# Antibody Fv variants against a bacterial DUF1653 domain-containing protein

The target was a bacterial DUF1653 domain-containing protein: MKRELPKANEVWRHFKNKLYLIVSIATHSETREPYVVYKALYDDYADYIRPLDMFMSETDKVKYPQAEQHWRFEKVADAAATDPYRHTDRR

The starting Fv, numbered sequentially along each chain, was: VH: QVQLQESGPGLVKPSQTLSLTCSFSGFSASATGYALGWIRQPSGKGLEWLAHIYHDDYKSYNPSLKSRLTISKDTSKNQVSLKITSVTAADTAVYFCAHRPAGISGYAYWGQGTLVTVSS VL: DIQMTQSTSSLSASVGDRVTITCRASQSILGYLNWYQQKPGKAVKLLIYYASDLQSGVPSRFSGSGSGTDYTLTISSLQQEDFATYFCQQSIVTPYTFGQGTKLEIK

This is the structural model for those sequences.
């Protein structure tokens, strides 16, 4: 089971289908724990932090039995890689 | 001075549940930012991280053991416990408990370990 | 899971030598790298945390360095009590995986 750590400027999807922009992985100055800093791409675009380990964890299907997504957060594919509109044969 | 001492059954039969307890002292169980962890080492092999529990009871587990692990902490007894269900010979190892204080990214203090053998 | 690789499983050296032990992570771990010493029948001892921070009570002949995926532990002047197995460990994301160890044998 191989997952890469989140990187700045990636877009990731929470299992409740909300999108977030990754700002950075930061170090908590007192505990030395790593945190993901991420920004909501909805509503007021609020900034959030969460321990990296919780960010990378599996969706709790007991607490959220309706969740379809296996991971709590999943990286969204590159917008360029998902853009179907590069064909010019339509007139 | 932080001290940790593991206690375990020594011998467990296959398919049974392995229960381990670690008694700790030398730090406040009401402090914030610390974690207590369990690591094991099969004979002649490397170290395998199993689980940890934070001061506020947040828990993480090694996914390679799936749902076989349960970690818990009893601050009134200064104990942290680990259960491993459905054991096999692959679970034979020395089991260590360890303490990670706030501000240190590694396990600063370890117990001496307790050997658990899974054998028919 | 992040794999931690110690390319040297066993290393022989003499008292007074400078010894370097290396550790490589399968992806960047942003300095969340710890070094431990293990002697037979003894509790494991933390030497270095966060790549280069010396743990309290550890002799200053031990040092750590590195970034990204590549990290090193250095013993500047090897002592007889330094005969042990040395493990690296990443602590950026669970499971907090260890390298397989480097056994240091003193002649």
């Amino acid at each position: 089971m191989k997952r890469e750590l989140p990187k700045a400027n990636e877009v990731w999807r929470h299992f409740k289908n909300k999108l977030y922009l990754i700002v950075s992985i930061a170090t908590h100055s007192e505990t030395r724990e790593p945190y993901v800093v991420y920004k909501a791409l909805y509503d007021d675009y609020a900034d959030y932090i969460r321990p990296l380990d919780m960010f990378m964890s599996e969706t709790d299907k007991v607490k959220y039995p309706q969740a379809e997504q296996h991971w709590r957060f999943e990286k969204v594919a590159d917008a360029a890689a998902t853009d179907p509109y590069r064909h010019t044969d339509r007139r | 001075q932080v001290q940790l001492q593991e206690s375990g059954p020594g011998l467990v039969k296959p398919s049974q549940t392995l229960s381990l307890t670690c008694s700790f002292s030398g730090f406040s169980a009401s402090a914030t930012g610390y974690a207590l962890g369990w690591i094991r080492q099969p004979s002649g092999k490397g170290l395998e991280w199993l689980a940890h529990i934070y001061h506020d009871d947040y828990k993480s587990y090694n996914p390679s053991l799936k749902s076989r692990l349960t970690i818990s902490k009893d601050t009134s007894k200064n104990q942290v416990s680990l259960k491993i269900t459905s054991v096999t010979a692959a679970d034979t190892a020395v089991y260590f408990c360890a303490h990670r204080p706030a501000g240190i990214s590694g396990y600063a203090y370890w117990g001496q370990g307790t050997l658990v053998t899974v054998s028919s | 899971d992040i794999q931690m690789t110690q390319s040297t499983s066993s290393l022989s050296a003499s008292v007074g030598d400078r010894v370097t032990i290396t550790c490589r992570a399968s992806q960047s771990i942003l300095g969340y790298l710890n070094w431990y010493q293990q002697k037979p029948g003894k509790a494991v001892k933390l030497l270095i945390y966060y790549a280069s921070d010396l743990q309290s009570g550890v002799p200053s002949r031990f040092s750590g360095s590195g970034s990204g995926t590549d990290y090193t532990l250095t013993i500047s002047s090897l002592q007889q009590e330094d005969f042990a197995t040395y493990f690296c460990q990443q602590s950026i994301v669970t499971p907090y995986t260890f390298g397989q160890g480097t056994k240091l044998e003193i002649k």

All structures and binding effects here are computed predictions, not measurements, and may be mistaken.

## The light-chain tyrosines and the heavy chain around target Glu33

The first variant combined light Tyr32Trp in CDR-L1 with light Tyr49Arg in the framework, and it was predicted to bind worse than the starting design. Light Tyr32 had hydrogen-bonded to target Thr27 and the backbone of target Arg32 while resting against target Pro34, whereas light Tyr49 had no consistent contact. The variant could not be placed reliably on the target, so its new contacts were unknown. Tryptophan is bulkier than tyrosine and lacks its hydroxyl, which made position 32 the likelier culprit, but the two mutations were not separated.

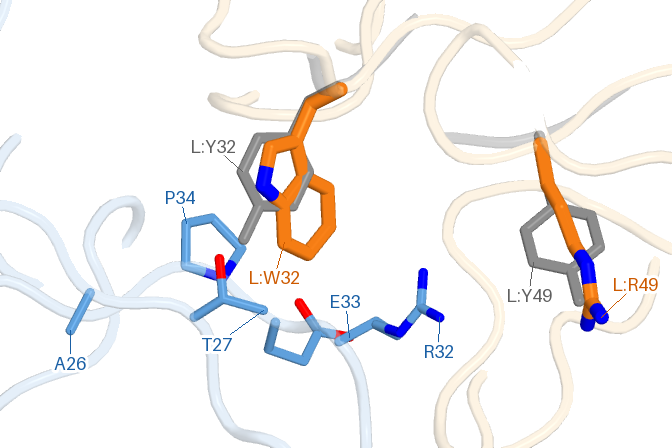
Light Tyr32Trp and Tyr49Arg, overlaid on the earlier pose near target Thr27, Arg32 and Pro34, with old side chains in gray, new ones in orange and target residues in blue. Throughout, dashed lines are the polar contacts of just the one model drawn; the text goes by what most predictions agree on, which may be fewer bonds.

Heavy Tyr54Phe, in CDR-H2, was inferior to the starting design by the score. The tyrosine had lain against target Glu33 and hydrogen-bonded to it. Phenylalanine keeps the ring and removes only the hydroxyl, so although the variant gave no dependable pose, the result suggested that the bond to the carboxylate mattered.

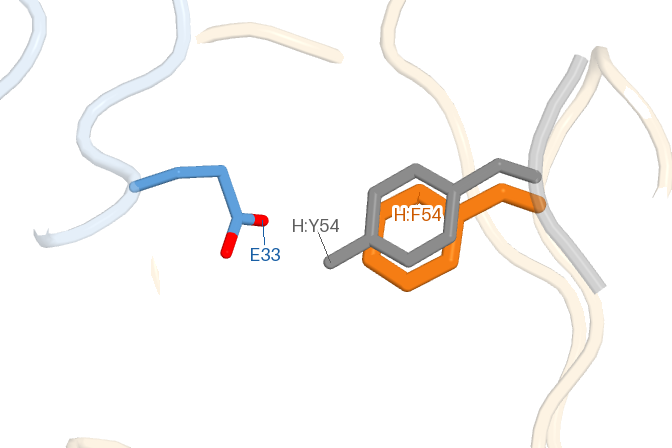
Heavy Tyr54Phe beside target Glu33.

In CDR-H3, heavy Arg100Gln was predicted to be tolerated, coming out about level with the starting design, which remained the running best. Arginine had formed a salt bridge with target Glu33, and the neutral glutamine made no lasting contact. That bridge apparently contributed little net benefit, perhaps because pairing charges also costs them some of their contact with water.

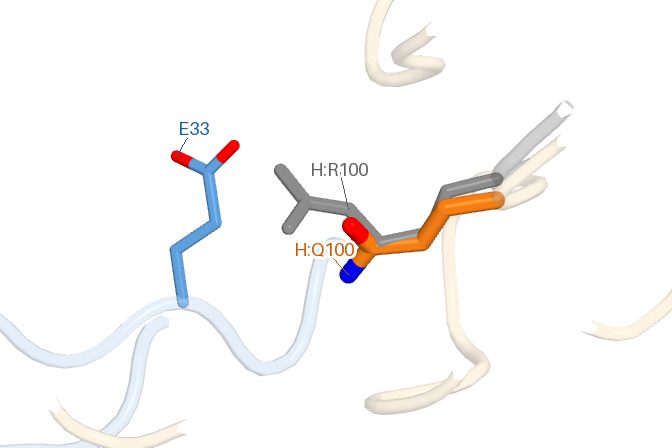
Heavy Arg100Gln near target Glu33.

## CDR-H3 and CDR-L3

Heavy Gly103Ser together with light Ile92Met was predicted to be damaging. The glycine in CDR-H3 had made backbone-to-backbone hydrogen bonds with target Glu30 and Thr31, and the isoleucine in CDR-L3 had sat against a hydrophobic patch of target Leu5, Pro34 and Leu52. No trustworthy pose emerged for the pair. Serine may have crowded a close backbone approach, or flexible methionine may have fitted the patch less well than branched isoleucine.

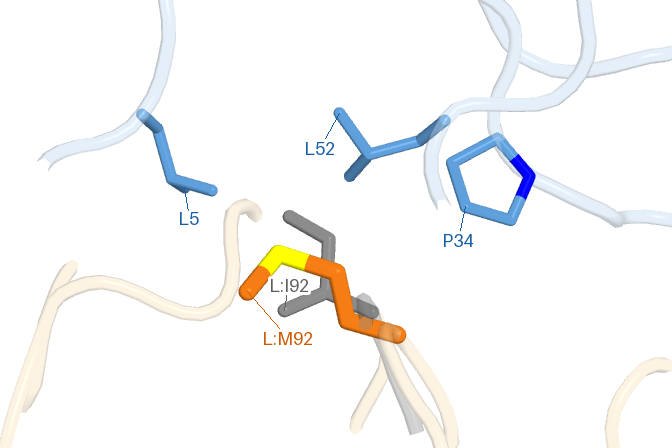
Light Ile92Met with target Leu5, Pro34 and Leu52.

A variant carrying heavy Thr32Ser in CDR-H1 and light Thr94Ser in CDR-L3 was predicted to bind about as well as the running best and was not kept. Heavy position 32 had no regular target contact with either side chain. Light Thr94 had held target Asp53 through a backbone hydrogen bond, a side-chain hydrogen bond and close packing. Serine retained only the backbone bond, while neighbouring light Val93 picked up contact with target Leu52, which may have offset the loss.

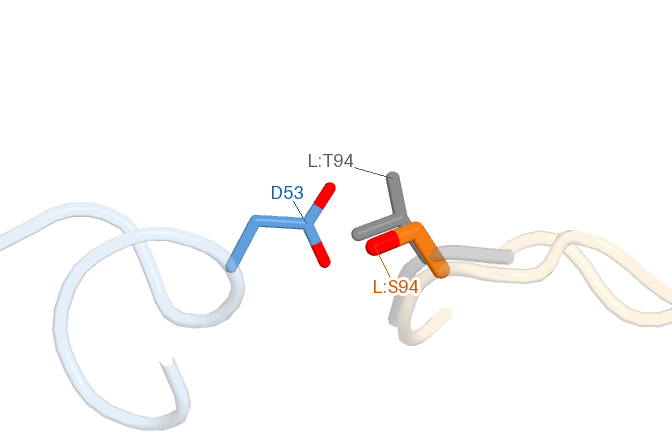
Light Thr94Ser next to target Asp53.

Heavy Ala102Arg, in CDR-H3, was predicted to bind better and became the running best. Alanine had only grazed target Glu30. Arginine formed a salt bridge with that glutamate and also lay against target Thr31. The likely explanation was that a long, positive side chain could engage an acidic loop residue that a methyl group had left almost unused.

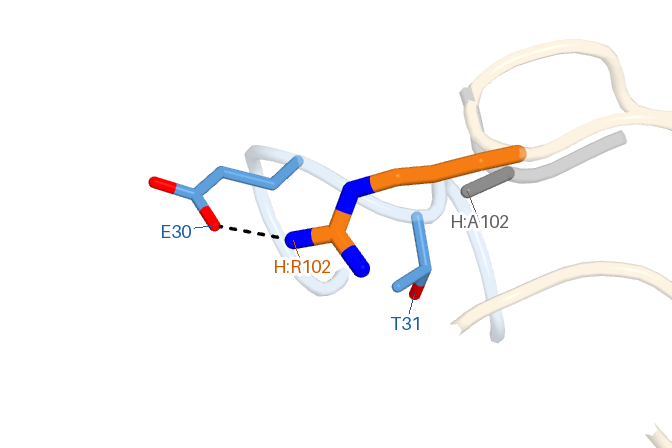
Heavy Ala102Arg with target Glu30 and Thr31.

## The light-chain side of the interface

On the new background, light Tyr32Arg was predicted to bind worse. It removed the CDR-L1 ring that had covered target Pro34, along with the tyrosine's hydrogen bonds to target Thr27 and the Arg32 backbone. Arginine can donate hydrogen bonds, but it is charged and flexible, and it probably could not reproduce that geometry. The modelled complex was too uncertain to show where it went.

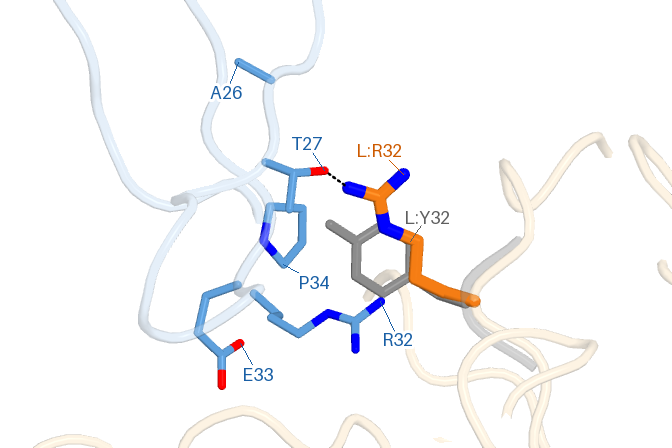
Light Tyr32Arg near target Thr27, Arg32, Glu33 and Pro34.

Light Thr94Tyr was far inferior to the running best by the score. The small threonine had fitted closely against Asp53, in a helix of the target, and bonded to it through both backbone and side chain. Tyrosine also carries a hydroxyl, but at the far end of a large ring. Crowding was a plausible cause, though there was no reliable pose to confirm it.

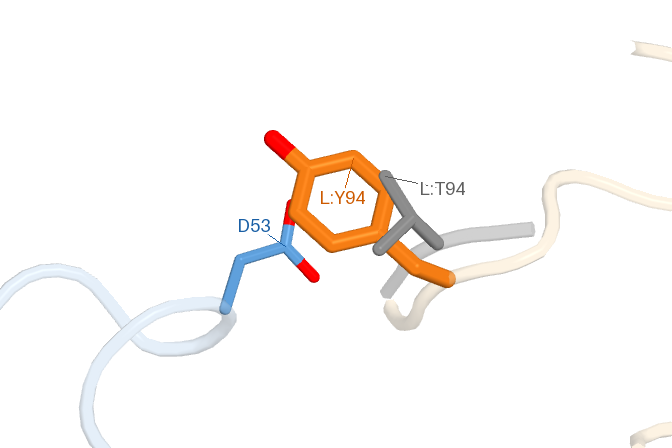
Light Thr94Tyr, overlaid on the earlier pose, beside target Asp53.

Further along CDR-L3, light Tyr96Val was predicted to be severely damaging. In the running best, this tyrosine supplied another hydrogen bond to target Asp53. Valine has neither the reach nor a polar group to replace it, and the variant found no convincing position on the target. Losing the ring may also have unsettled the loop, since this position commonly lies between the heavy and light domains.

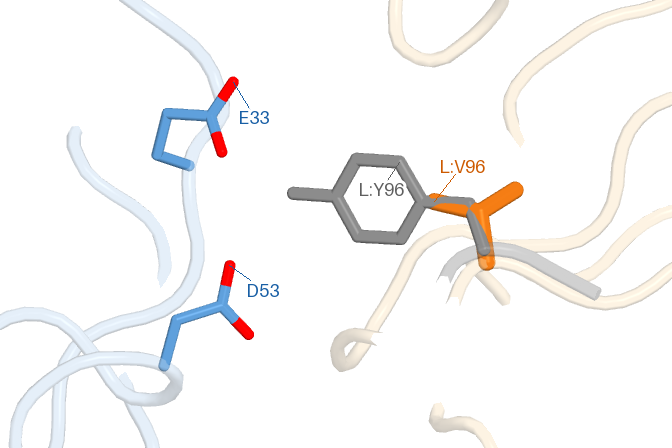
Light Tyr96Val with target Glu33 and Asp53.

With light Tyr32Asn, the Fv was predicted to bind worse than the running best. Asparagine can form hydrogen bonds, but it was probably too short to bridge target Thr27 and the Arg32 backbone, and it offered no ring to target Pro34. Its own contacts could not be assigned with confidence. Taken with the arginine result, this suggested that polarity alone did not replace tyrosine here.

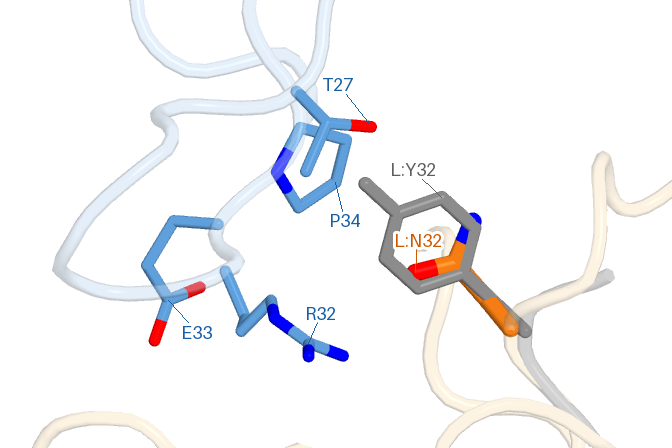
Light Tyr32Asn near target Thr27, Arg32 and Pro34.

Light Gln27Trp, also in CDR-L1, was predicted to bind much worse. Glutamine had lain along the target's N-terminal segment, hydrogen-bonding to the backbone of Arg3 and Leu5 and touching Glu4. An amide suits exposed backbone because it can both donate and accept hydrogen bonds. The bulky indole presumably could not do the same job, and the variant's pose remained unresolved.

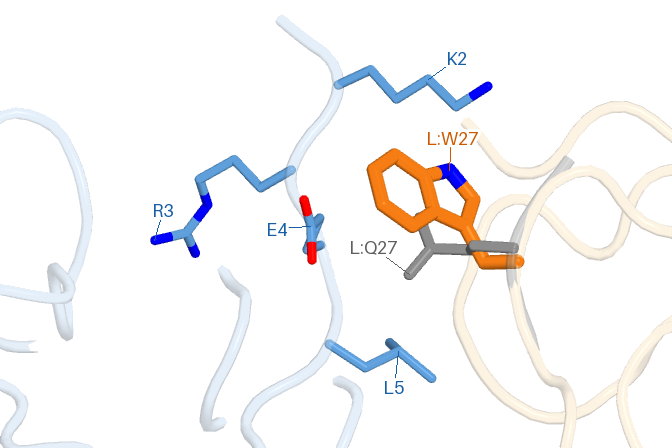
Light Gln27Trp alongside target Lys2, Arg3, Glu4 and Leu5.

The framework mutation light Tyr49Trp was about equal to the running best by the score and was not carried forward. Tyrosine had made only glancing contact with target Arg32, whereas tryptophan settled against it. However, the salt bridge from light Asp53 to the same arginine disappeared. The variant seemed to have traded one interaction for another of similar worth.

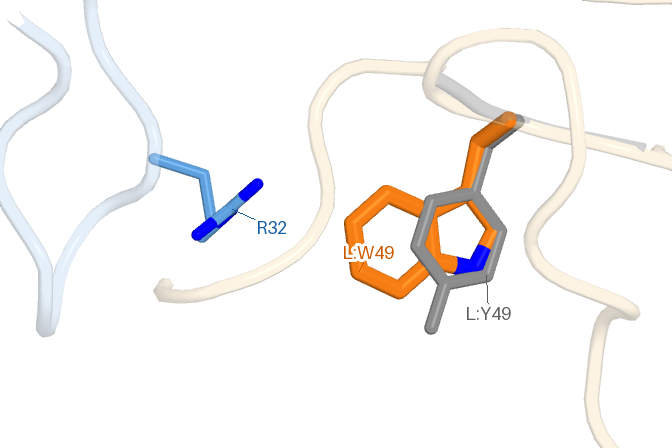
Light Tyr49Trp beside target Arg32.

## The heavy chain facing target Glu33, Asp53 and Met54

Heavy Arg100Lys was predicted to be advantageous, and it joined heavy Ala102Arg in the running best. Lysine preserved the salt bridge to target Glu33, and elsewhere light Tyr50 gained a hydrogen bond to target Thr27. Because glutamine had been tolerated here on the starting background, charge alone was an unlikely explanation. The slimmer lysine may have let the neighbouring loops seat more favorably, although the contacts did not establish this.

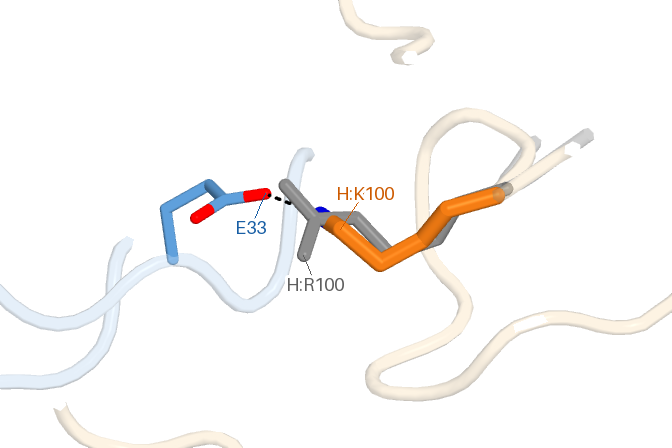
Heavy Arg100Lys with target Glu33.

Pairing light Asp53Thr in CDR-L2 with light Thr94Leu in CDR-L3 gave a variant predicted to bind far worse. The first mutation removed the charge that had paired with target Arg32. The second put a larger, nonpolar side chain where a hydroxyl had bonded to target Asp53. Either could have hurt, and the complex was not modelled well enough to divide the blame, though the light Tyr49Trp variant had lost the same salt bridge without an overall penalty.

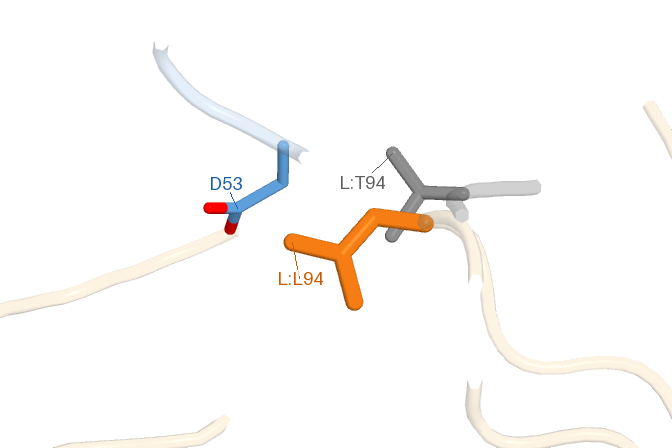
Light Thr94Leu next to target Asp53.

Heavy Ser60Lys, in CDR-H2, was far inferior by the score. Serine had hydrogen-bonded to target Asp53, while lysine pressed against that residue and formed salt bridges with both it and target Glu33. Heavy Thr32 also gained a hydrogen bond to target Glu30, heavy Tyr54 met target Thr31, and heavy Lys100 bonded to the Thr31 backbone.

Against those gains, heavy Lys100 lost its bridge to target Glu33, heavy Lys66 lost its bridge to target Glu58, and heavy Arg102 came away from target Thr31. The new lysine may have competed for Glu33 and shifted the heavy chain, but the contacts did not fully explain so large a drop. Attractive local salt bridges were no guarantee of a better prediction.

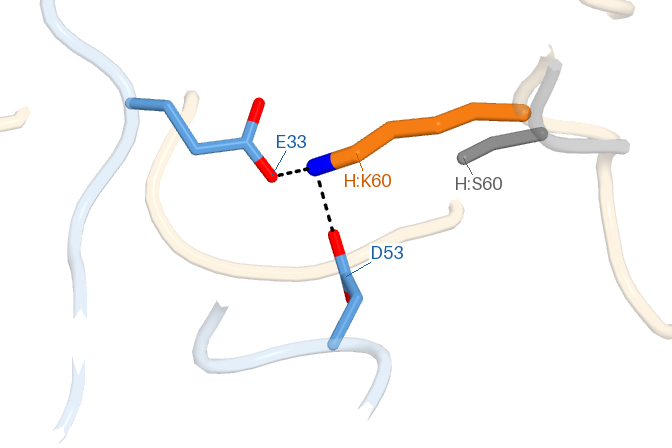
Heavy Ser60Lys near target Glu33 and Asp53, with the old binder overlaid on the new pose.

Heavy Tyr58Thr in CDR-H2 and heavy Ser105Thr in CDR-H3 were together predicted to bind better, and both entered the running best. Heavy Tyr58 had leaned on target Met54, and its replacement had no persistent contact. Heavy position 105 went from no regular contact to just brushing target Arg32. Meanwhile, light Gln27 lost its bond to the target Arg3 backbone, and light Val93 lost contact with target Met56. These changes were mostly losses and did not explain the improvement, nor could either mutation be credited alone.

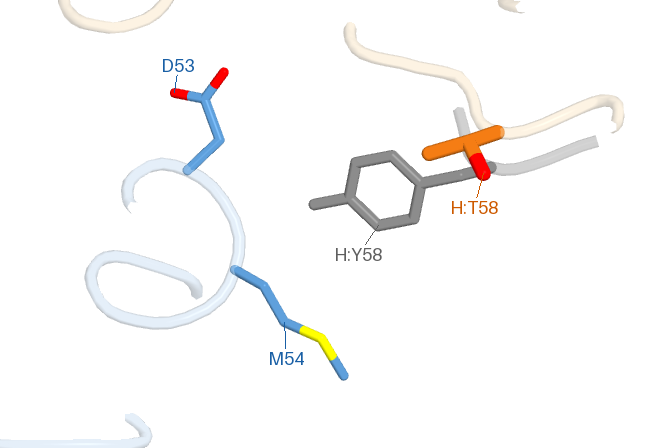
Heavy Tyr58Thr near target Asp53 and Met54.

## CDR-L1 and CDR-L3 at the target's strands and helix

Light Leu30Ile was predicted to be neutral, leaving the running best unchanged. Both isomers rested against Ile25 on a target strand, and light Gln27 gained contact with target Glu4. This hydrophobic contact appeared indifferent to where the side chain branched.

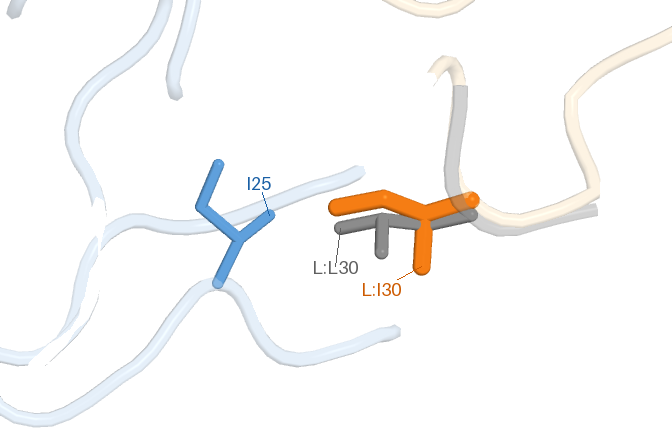
Light Leu30Ile against target Ile25.

Light Tyr32Lys combined with light Thr94Pro was predicted to be highly damaging. Lysine kept the hydrogen bond to target Thr27 and the contact with target Pro34, but not the bond to the target Arg32 backbone. Proline still touched target Asp53 but made no hydrogen bond to it, as expected for a residue lacking both a backbone NH and a hydroxyl. Light Tyr50 also lost its bond to target Thr27, while light Gln27 regained its bond to the target Arg3 backbone. The missing hydrogen bonds probably drove the decline, with each mutation's share unknown.

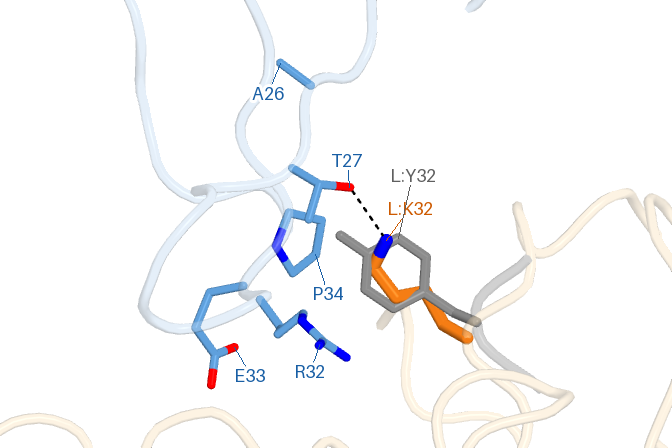
Light Tyr32Lys with target Thr27, Arg32 and Pro34.

## The whole interface

The best design overall carried heavy Tyr58Thr, Arg100Lys, Ala102Arg and Ser105Thr, with the light chain unchanged. It was predicted to bind far better than the starting design, and its interface was modelled with moderate confidence.

Its sequence was: VH: QVQLQESGPGLVKPSQTLSLTCSFSGFSASATGYALGWIRQPSGKGLEWLAHIYHDDTKSYNPSLKSRLTISKDTSKNQVSLKITSVTAADTAVYFCAHKPRGITGYAYWGQGTLVTVSS VL: DIQMTQSTSSLSASVGDRVTITCRASQSILGYLNWYQQKPGKAVKLLIYYASDLQSGVPSRFSGSGSGTDYTLTISSLQQEDFATYFCQQSIVTPYTFGQGTKLEIK

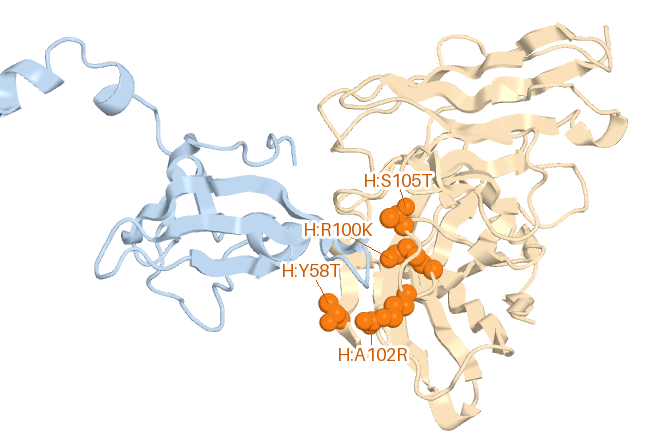
The whole final complex, with the target in pale blue, the binder in pale orange and side chains that differ from the start as orange spheres.

On the heavy chain, the predictions favored well-placed partners for the acidic target residues Glu30 and Glu33: arginine at 102, lysine at 100 and a tyrosine with its hydroxyl at 54. They also favored threonines at 58 and 105, supported only as a pair. Heavy Gly103 supplied backbone bonding to target Thr31, and light Ile92 covered the target's hydrophobic patch. Changing those two together was unfavorable, so keeping both was the safer reading.

On the light chain, the predictions favored tyrosine at 32 for target Thr27, Arg32 and Pro34, glutamine at 27 for the target's N-terminal backbone, and either leucine or isoleucine at 30 for target Ile25. Target Asp53 was best served by a small hydroxyl-bearing residue with a free backbone NH at light 94. Tyrosine was strongly preferred to valine at light 96, even though its bond to target Asp53 was not a steady feature of the final model.

The predictions argued against bulky residues at light 27 and 94, against replacing the tyrosines at heavy 54 and light 32 and 96, and, from paired mutations only, against leucine or proline at light 94. They also discouraged adding positive charge simply because the target site was acidic: it was favorable at heavy 102, where it reached an underused glutamate, and strongly unfavorable at heavy 60, where existing salt bridges were lost.